Mutating an antibody Fv against a Xanthomonadaceae peptidoglycan binding-like domain

The surface this antibody covers is a long, threonine-rich loop, parts of the helices on either side, and a stretch near the N-terminus. It belongs to a peptidoglycan binding-like domain-containing protein from Xanthomonadaceae. All structures and effects here are predictions from a model, with no experiment behind them.

Target sequence: MEPSSKAKPVTEGRSADALKLLIMRVQAALYSKGYDPGAIDGTLSPQTQSALRMFQLAHGIRATGTMTTPTLDALGVRL

Starting Fv: VH: EVQLVESGGGLVQPGGSLKLSCAASGFSLSDYTIHWVRQASGKGLEWVGRIDPEKFGAATAYAASMRGRLTISRDDSKNTAFLQMNSLKSDDTAMYYCVIEDSNGLEQWGQGTLVTVSS VL: DIVMTQSPLSLSVTPGEPASISCRSSQSLLSYDGYNQLEWYLQKPGQSPQPLIYLASNRFSGVPDRFSGSGSGTDFTLKIIRVEAEDAGTYYCMQGLDVDLTFGQGTRLEIK

Here is the predicted structure of the unmutated complex.
């Protein structure tokens, strides 16, 4: 499975620092649930995207490998 | 060489049941989420439901309008997915497609099988 | 459910001319990491649907570069730079953000 890294992400007015911290919180939550996103470094690496997909498949969420609202809700990650 | 072939469609009376099959050839279904999408004659596409790979627990999801009347299943040893439909109504008349989802989206569609619900 | 609304519902285009199709969602399709969960599919007459665009702007493999997708949030556009006869059919947008997938009502493209 190839990660969805070809798409150009769109910034919704978040600073780069705020996004980085959110990604780190997602990575930490994935670890706490038994998934391996790789480094908790705020980078959407292929390993982090793969961990998101595996989490999504296990939770009946569309397995996009991206940080969708249903995914953050299931991870318990609040904005 | 890569194909998805739906079968099991046909004419059925209201209140009846029907089980559709989706057989894959040229590749293994086991790694993919499988969706069912339907289309009434002259109308748009309507998502019906999906089933995830067995190794992730084969979780299912169904459109709210169809919940309680459908069961989606898979038998990866036969490289086949199924859609069991019960309590069929005339507005369930449609072409039913099975569809493979990969990391990008709904990549591979079958040719469809026609279900007609009529007295 | 997220409602997807397409416009126009039908258009007729001279070969070689551009075409533009709009799709609007009842809520933002943007994931928190910046990806729009919007896809485009084409159903040619008498055929099954085929994929065109994923994540709002990425072409599926084998899709000609005359097709491009754009937009973000709730407003999306599919453009065909120079329409060819083989482009005739019905175009559907689809949201992939929610557990339930929903399609737009379709836009029929005819070639004059």
């Amino acid at each position: 499975m190839e990660p969805s890294s070809k798409a150009k992400p769109v910034t919704e007015g978040r600073s780069a620092d705020a996004l980085k911290l959110l990604i780190m919180r997602v990575q930490a939550a994935l670890y706490s649930k038994g998934y391996d996103p790789g480094a908790i470094d705020g980078t959407l690496s292929p390993q982090t995207q793969s961990a998101l997909r595996m989490f999504q498949l296990a939770h009946g969420i569309r397995a996009t490998g991206t940080m969708t609202t249903p995914t953050l809700d299931a991870l318990g990650v609040r904005l | 060489e890569v194909q998805l072939v739906e079968s099991g469609g046909g004419l059925v009376q209201p209140g009846g049941s029907l089980k559709l099959s989706c057989a894959a050839s040229g590749f293994s279904l086991s790694d993919y989420t499988i969706h069912w999408v339907r289309q009434a004659s002259g109308k748009g596409l309507e998502w019906v439901g999906r089933i995830d790979p067995e190794k992730f627990g084969a979780a299912t999801a169904y459109a709210a309008s169809m919940r309680g009347r459908l069961t989606i299943s898979r038998d990866d040893s036969k490289n086949t997915a199924f859609l069991q439909m019960n309590s069929l109504k005339s507005d369930d008349t449609a072409m039913y497609y099975c569809v493979i989802e990969d990391s990008n989206g709904l990549e591979q569609w079958g040719q469809g099988t026609l279900v007609t619900v009529s007295s | 459910d997220i409602v997807m609304t397409q416009s126009p519902l039908s258009l007729s285009v001279t070969p070689g001319e551009p075409a533009s199709i709009s799709c609007r969602s009842s809520q933002s399709l943007l994931s928190y990491d910046g990806y729009n969960q919007l896809e485009w599919y084409l159903q040619k007459p008498g055929q099954s649907p085929q994929p065109l665009i994923y994540l709002a702007s990425n072409r599926f493999s084998g899709v000609p570069d005359r097709f491009s997708g754009s937009g973000s949030g709730t407003d999306f556009t599919l453009k065909i730079i120079r329409v060819e006869a083989e482009d005739a059919g019905t175009y559907y947008c689809m949201q992939g953000l929610d557990v339930d997938l929903t399609f737009g009502q379709g836009t029929r493209l005819e070639i004059k």

Numbering runs sequentially along each chain, without an antibody scheme. Antibody residues are marked VH or VL, and unmarked residues are the target's. At the start, CDR-L1 lies along Thr64 to Thr69, CDR-H2 covers Met54, Leu57 and Gly60, and both chains meet Arg62.

Design 1. VL Ser31Asp, compared with the starting Fv, is predicted to reduce affinity sharply. The small, neutral CDR-L1 serine rests against Thr68, whereas the mutant yields no reliable complex. A carboxylate here may be costly to bury, especially so near VL Asp33.

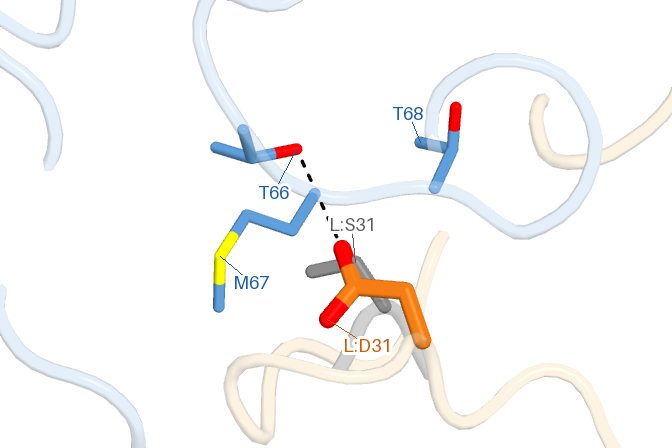
VL Ser31Asp beside Thr66, Met67 and Thr68, with the old side chain gray, the new one orange and target residues blue. The close-ups each come from a single predicted structure, whose polar contacts are dashed; the discussion ignores those that don't recur across predictions.

Design 2. Next is VH Phe56Ile. Predicted outcome: a large loss of affinity. The CDR-H2 phenylalanine lies against Met54 and Leu57, and with isoleucine the model finds no convincing binding mode. Both are hydrophobic, so shape is the likely issue: a shorter, beta-branched side chain may cover this helix poorly.

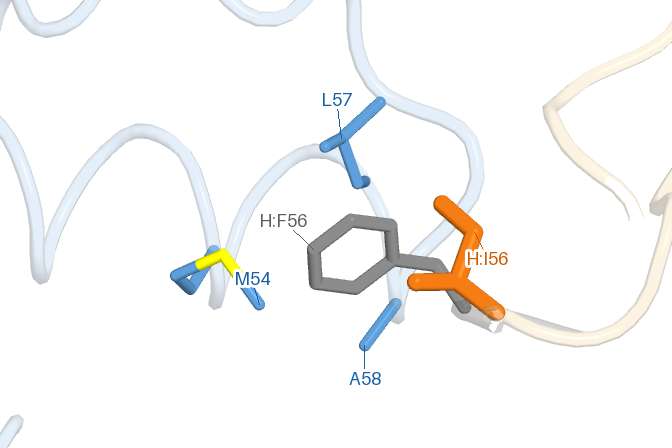
VH Phe56Ile with Met54, Leu57 and Ala58.

Design 3. VH Glu101Tyr with VL Gln37Leu, modelled against the target, gives a large loss in affinity. The CDR-H3 glutamate forms a salt bridge with Arg62, while the CDR-L1 glutamine hydrogen-bonds to Thr66 and touches Thr64 and Thr68. The replacements can supply neither the charge nor that hydrogen bond. No dependable complex emerges, and either mutation could be responsible.

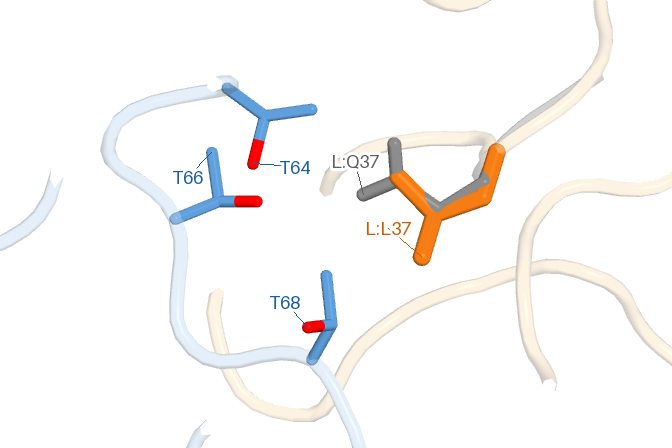
VL Gln37Leu with Thr64, Thr66 and Thr68.

Design 4. So, VL Tyr35Val versus the best design so far: the two are expected to bind about equally. The CDR-L1 tyrosine touches Pro9 and Thr66, and valine reaches only Thr66. VL Gln37 also slips off Thr64. The ring appears dispensable here, but with no gain the tyrosine stays.

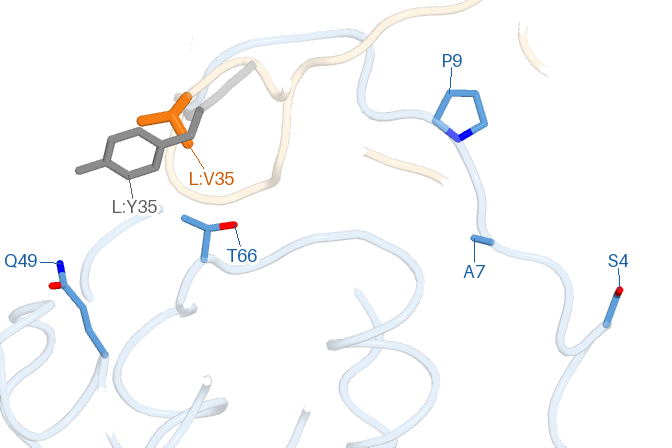
VL Tyr35Val with surrounding residues including Pro9, Gln49 and Thr66.

Design 5. VL Glu39Tyr with VL Gly96Trp is predicted to weaken binding greatly. VL Glu39 supplies the other salt bridge to Arg62, and VL Gly96 in CDR-L3 only grazes Arg62 and Thr64. The mutant cannot be placed on the target with confidence. Lost charge, crowding by the new rings, or both could explain this.

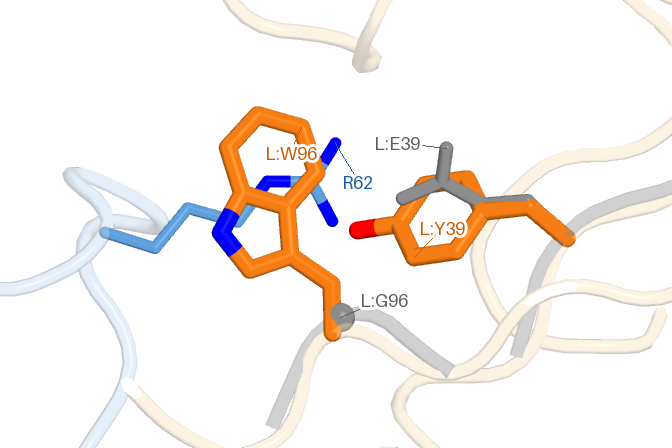
VL Gly96Trp and VL Glu39Tyr near Arg62, with the variant overlaid on the earlier design's pose.

Design 6. For VL Tyr35Leu, the predicted outcome is a gain of affinity. Like valine, leucine keeps Thr66 and gives up Pro9. VL Tyr32 picks up Val10, while VH Phe56 loses Met54 and VL Gln37 loses Thr64. These contacts do not readily explain the gain. The leucine is carried forward in the new best design so far.

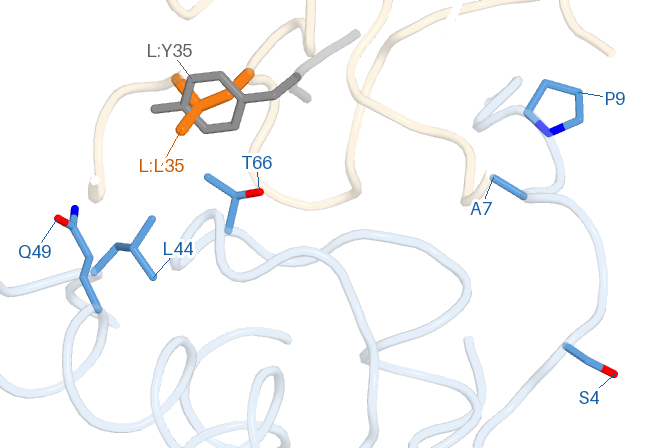
VL Tyr35Leu with surrounding residues including Pro9, Leu44 and Thr66.

Design 7. VL Leu30Ile with VL Leu35Lys shows a loss in computed affinity. VL Leu30 in CDR-L1 now sits against Val10, but isoleucine makes no lasting contact. The lysine still touches Thr66. The missing hydrophobic contact is a plausible cause, though the added positive charge may also matter.

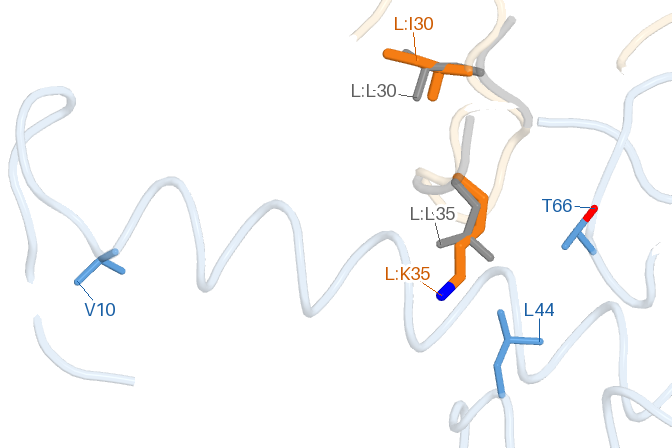
VL Leu35Lys and VL Leu30Ile with Val10, Leu44 and Thr66.

Design 8. VL Leu30Phe plus VL Leu97Ile versus the best design so far: the variant is expected to bind more weakly. The phenylalanine trades Val10 for Pro9. In CDR-L3, VL Leu97 lies against Ala7 and Thr68, whereas isoleucine only brushes Thr68 and Pro70. VH Phe56 regains Met54, apparently too little to offset the altered packing.

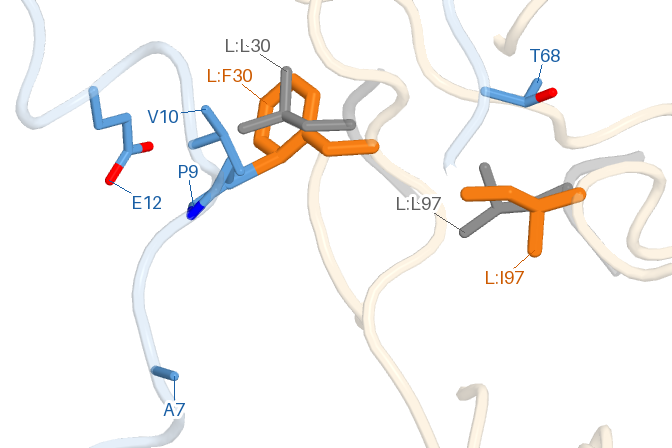
VL Leu30Phe and VL Leu97Ile with Ala7, Pro9, Val10, Glu12 and Thr68.

Design 9. VL Tyr32Phe with VL Leu97Tyr is predicted to enhance affinity. The CDR-L1 phenylalanine keeps the backbone hydrogen bond with Met67 and the packing against Met67, Thr68, Thr69, Leu72 and Leu79, and exchanges Val10 for Leu22. Dropping the hydroxyl plausibly suits this largely nonpolar pocket. VL Tyr97 gives up Ala7 but spans Thr68, Thr69 and Pro70, hydrogen-bonding to both the backbone and side chain of Thr69. Elsewhere, VH Arg50 gains contact with Arg62 and VL Ser31 leaves Thr68, among other shifts. Both mutations are carried forward, and their contributions cannot be separated.

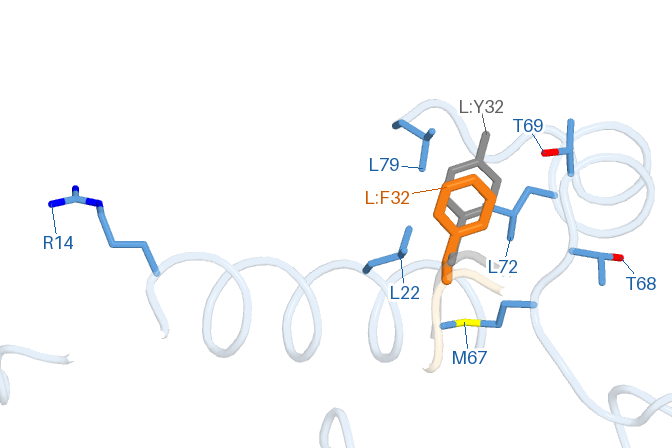
VL Tyr32Phe with surrounding residues including Leu22, Met67, Thr69, Leu72 and Leu79.

Design 10. Now take VH Arg50Glu with VL Leu35Ser. Predicted outcome: a large loss of affinity. The CDR-H2 arginine hydrogen-bonds to the Gly60 backbone and lies against Arg62. Glutamate, which cannot donate that bond, makes no stable contact. The serine scarcely reaches Thr66, and VL Phe32 loses Leu22. Either mutation may contribute, and a new hydrogen bond from VL Ser31 to Thr66 does not appear to compensate.

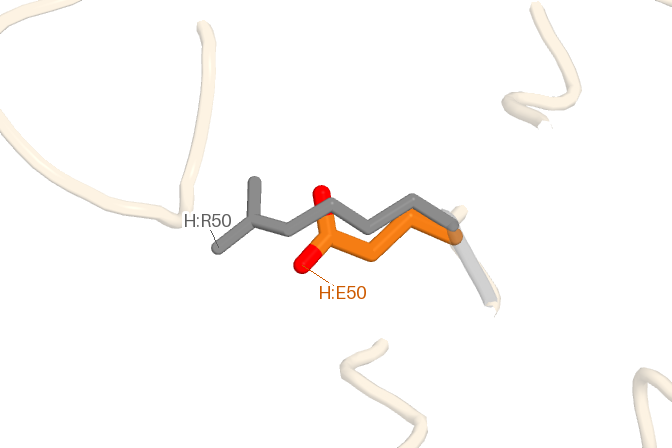
VH Arg50Glu, with the old binder overlaid on the new pose and no target residue near enough to draw.

Design 11. VH Phe56Leu with VL Tyr97Pro, modelled against the target, gives a steep drop in affinity. No trustworthy complex is found. One mutation removes the ring from Met54 and Leu57, and the other removes the side chain bonding to Thr69. Proline may also distort CDR-L3.

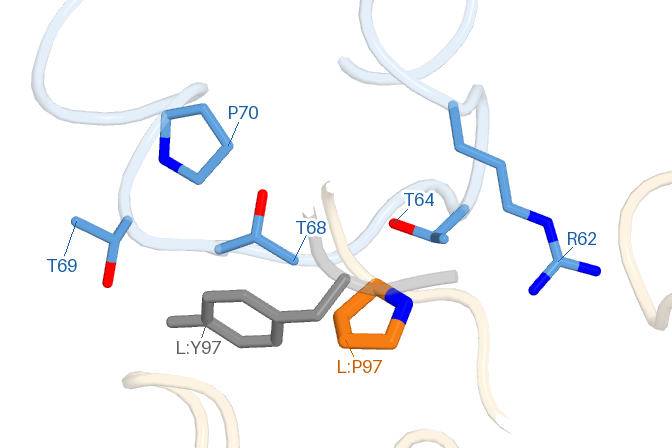
VL Tyr97Pro with Arg62, Thr64, Thr68, Thr69 and Pro70.

Design 12. So, VH Gly105Thr plus VL Leu35Tyr versus the best design so far: the variant is expected to bind more tightly. The restored tyrosine adds Pro9 to the Thr66 contact, while the CDR-H3 threonine, like the glycine, only skims Arg62. Since leucine beat tyrosine in design 6, the gain may reflect the changed background or an effect of threonine on loop shape. The contacts cannot settle it. Both mutations are carried forward.

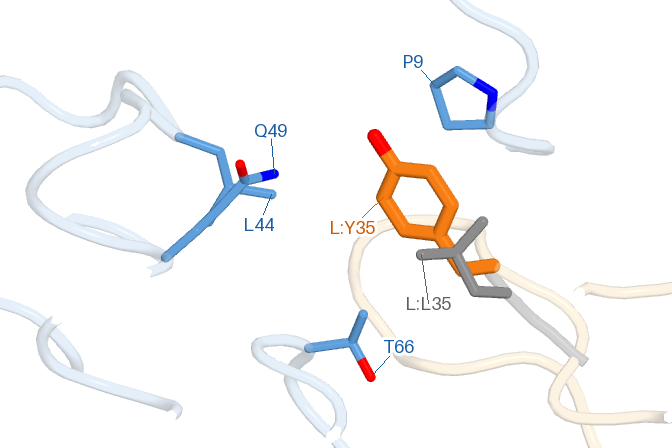
VL Leu35Tyr with Pro9, Leu44, Gln49 and Thr66.

Design 13. VL Gln37Ser is predicted to reduce affinity. Glutamine hydrogen-bonds to Thr66 and rests on Thr64, while serine loses the bond and hardly reaches Thr64. VL Ser31 regains Thr68, and VH Arg50 leaves Arg62. Polarity alone seems insufficient here without glutamine's length.

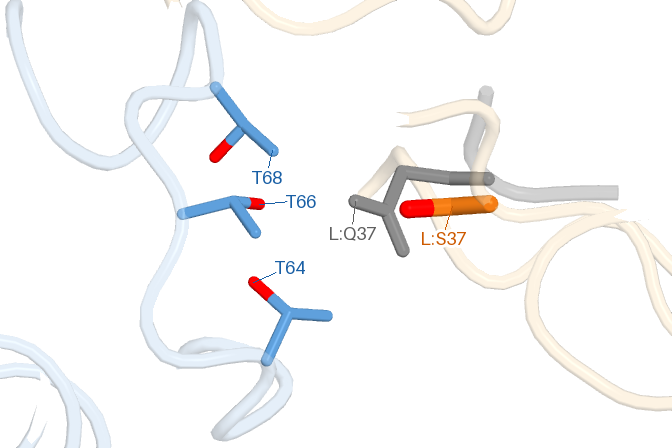
VL Gln37Ser with Thr64, Thr66 and Thr68.

Design 14. For VH Phe56Leu with VL Gly34Asp, the predicted outcome is a large loss of affinity. The leucine keeps both Met54 and Leu57, but the CDR-L1 aspartate loses the glycine's backbone hydrogen bond with Val10 and holds no other contact. That points toward VL Gly34, perhaps because the turn needs its flexibility, though leucine is never tested alone.

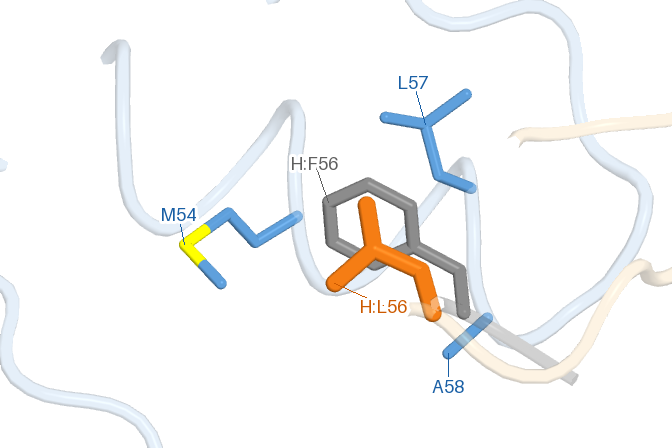
VH Phe56Leu with Met54, Leu57 and Ala58.

Design 15. VH Glu101Asp, modelled against the target, shows essentially no change in affinity. Aspartate keeps the salt bridge to Arg62 without glutamate's additional packing, which suggests that charge matters more than length here. The glutamate stays.

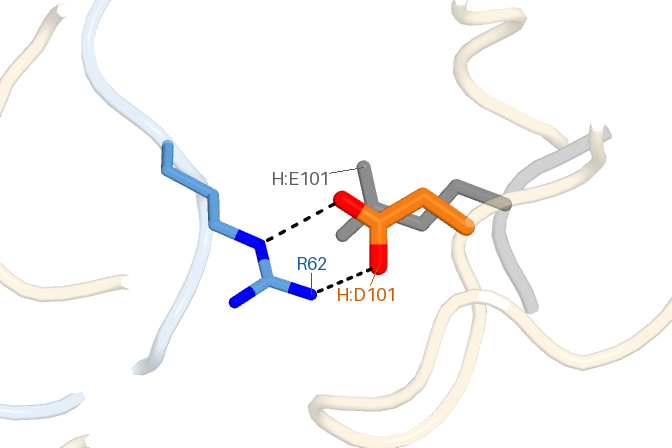
VH Glu101Asp with Arg62.

Design 16. VH Asp52Thr plus VL Leu30Gly versus the best design so far: the variant is expected to bind more weakly. The CDR-H2 threonine keeps the Leu57 contact and adds a hydrogen bond to its backbone. VH Arg50 shifts from Arg62 to Ile61, and VH Ala59 meets His59. Glycine, however, leaves Val10 uncovered, which may outweigh those additions.

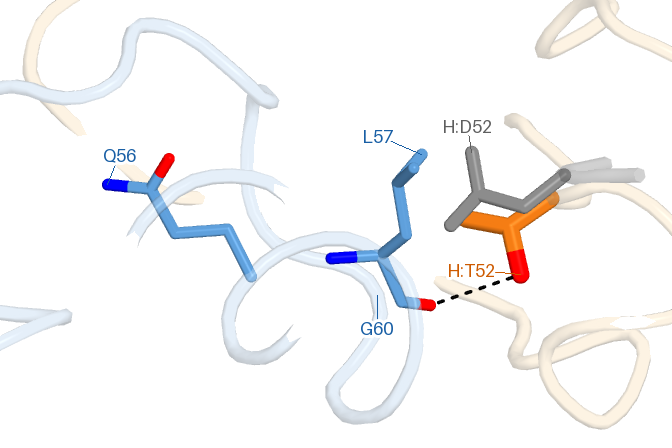
VH Asp52Thr with Gln56, Leu57 and Gly60.

Design 17. VH Pro53Ser with VL Tyr97Met is predicted to reduce affinity greatly. Methionine still touches Thr68 and Thr69, but loses Pro70 and the hydrogen bonds to Thr69. VL Leu101 also comes off Arg62. The CDR-H2 proline has only a glancing contact with Leu57, which serine loses. The missing hydrogen bonds are the more visible cause, although proline may also brace its loop.

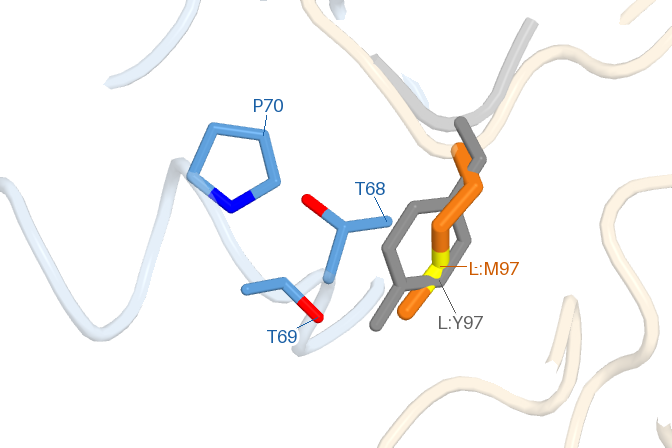
VL Tyr97Met with Thr68, Thr69 and Pro70.

The best design overall is design 12, predicted to bind far better than the start. It carries VH Gly105Thr, VL Tyr32Phe and VL Leu97Tyr, with VL Tyr35 back as it began.

Final Fv: VH: EVQLVESGGGLVQPGGSLKLSCAASGFSLSDYTIHWVRQASGKGLEWVGRIDPEKFGAATAYAASMRGRLTISRDDSKNTAFLQMNSLKSDDTAMYYCVIEDSNTLEQWGQGTLVTVSS VL: DIVMTQSPLSLSVTPGEPASISCRSSQSLLSFDGYNQLEWYLQKPGQSPQPLIYLASNRFSGVPDRFSGSGSGTDFTLKIIRVEAEDAGTYYCMQGYDVDLTFGQGTRLEIK

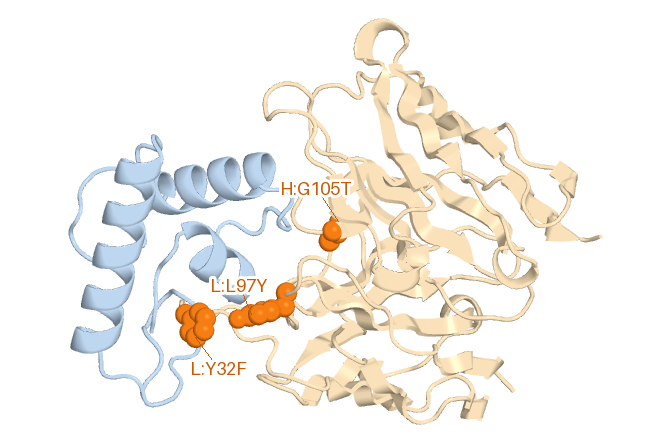
The whole final complex, with the target pale blue, the binder pale orange and side chains that differ from the start as orange spheres.

On this target, the predictions favor an aromatic pair around Met67 to Pro70: VL Phe32 in the pocket lined by Leu22, Met67, Leu72 and Leu79, and VL Tyr97 hydrogen-bonding to Thr69. Around Arg62 they favor acids, namely VL Glu39 and either glutamate or aspartate at VH 101. They also favor long hydrogen-bond donors, VL Gln37 for Thr66 and VH Arg50 for the Gly60 backbone, along with VH Phe56 over Met54 and Leu57. CDR-L1 fares best with VL Leu30 and VL Gly34 against Val10, while the untested VL Asp33 bonds to the Met67 backbone. VL 35 is more forgiving, accepting tyrosine, leucine or valine.

The clearest things to avoid, each predicted to hurt alone, are aspartate at VL 31, isoleucine at VH 56 and serine at VL 37. The evidence against replacing the acids with aromatic rings, or changing VH Arg50, VL Leu30, VL Gly34 or VL Tyr97, comes from paired mutations and is less certain.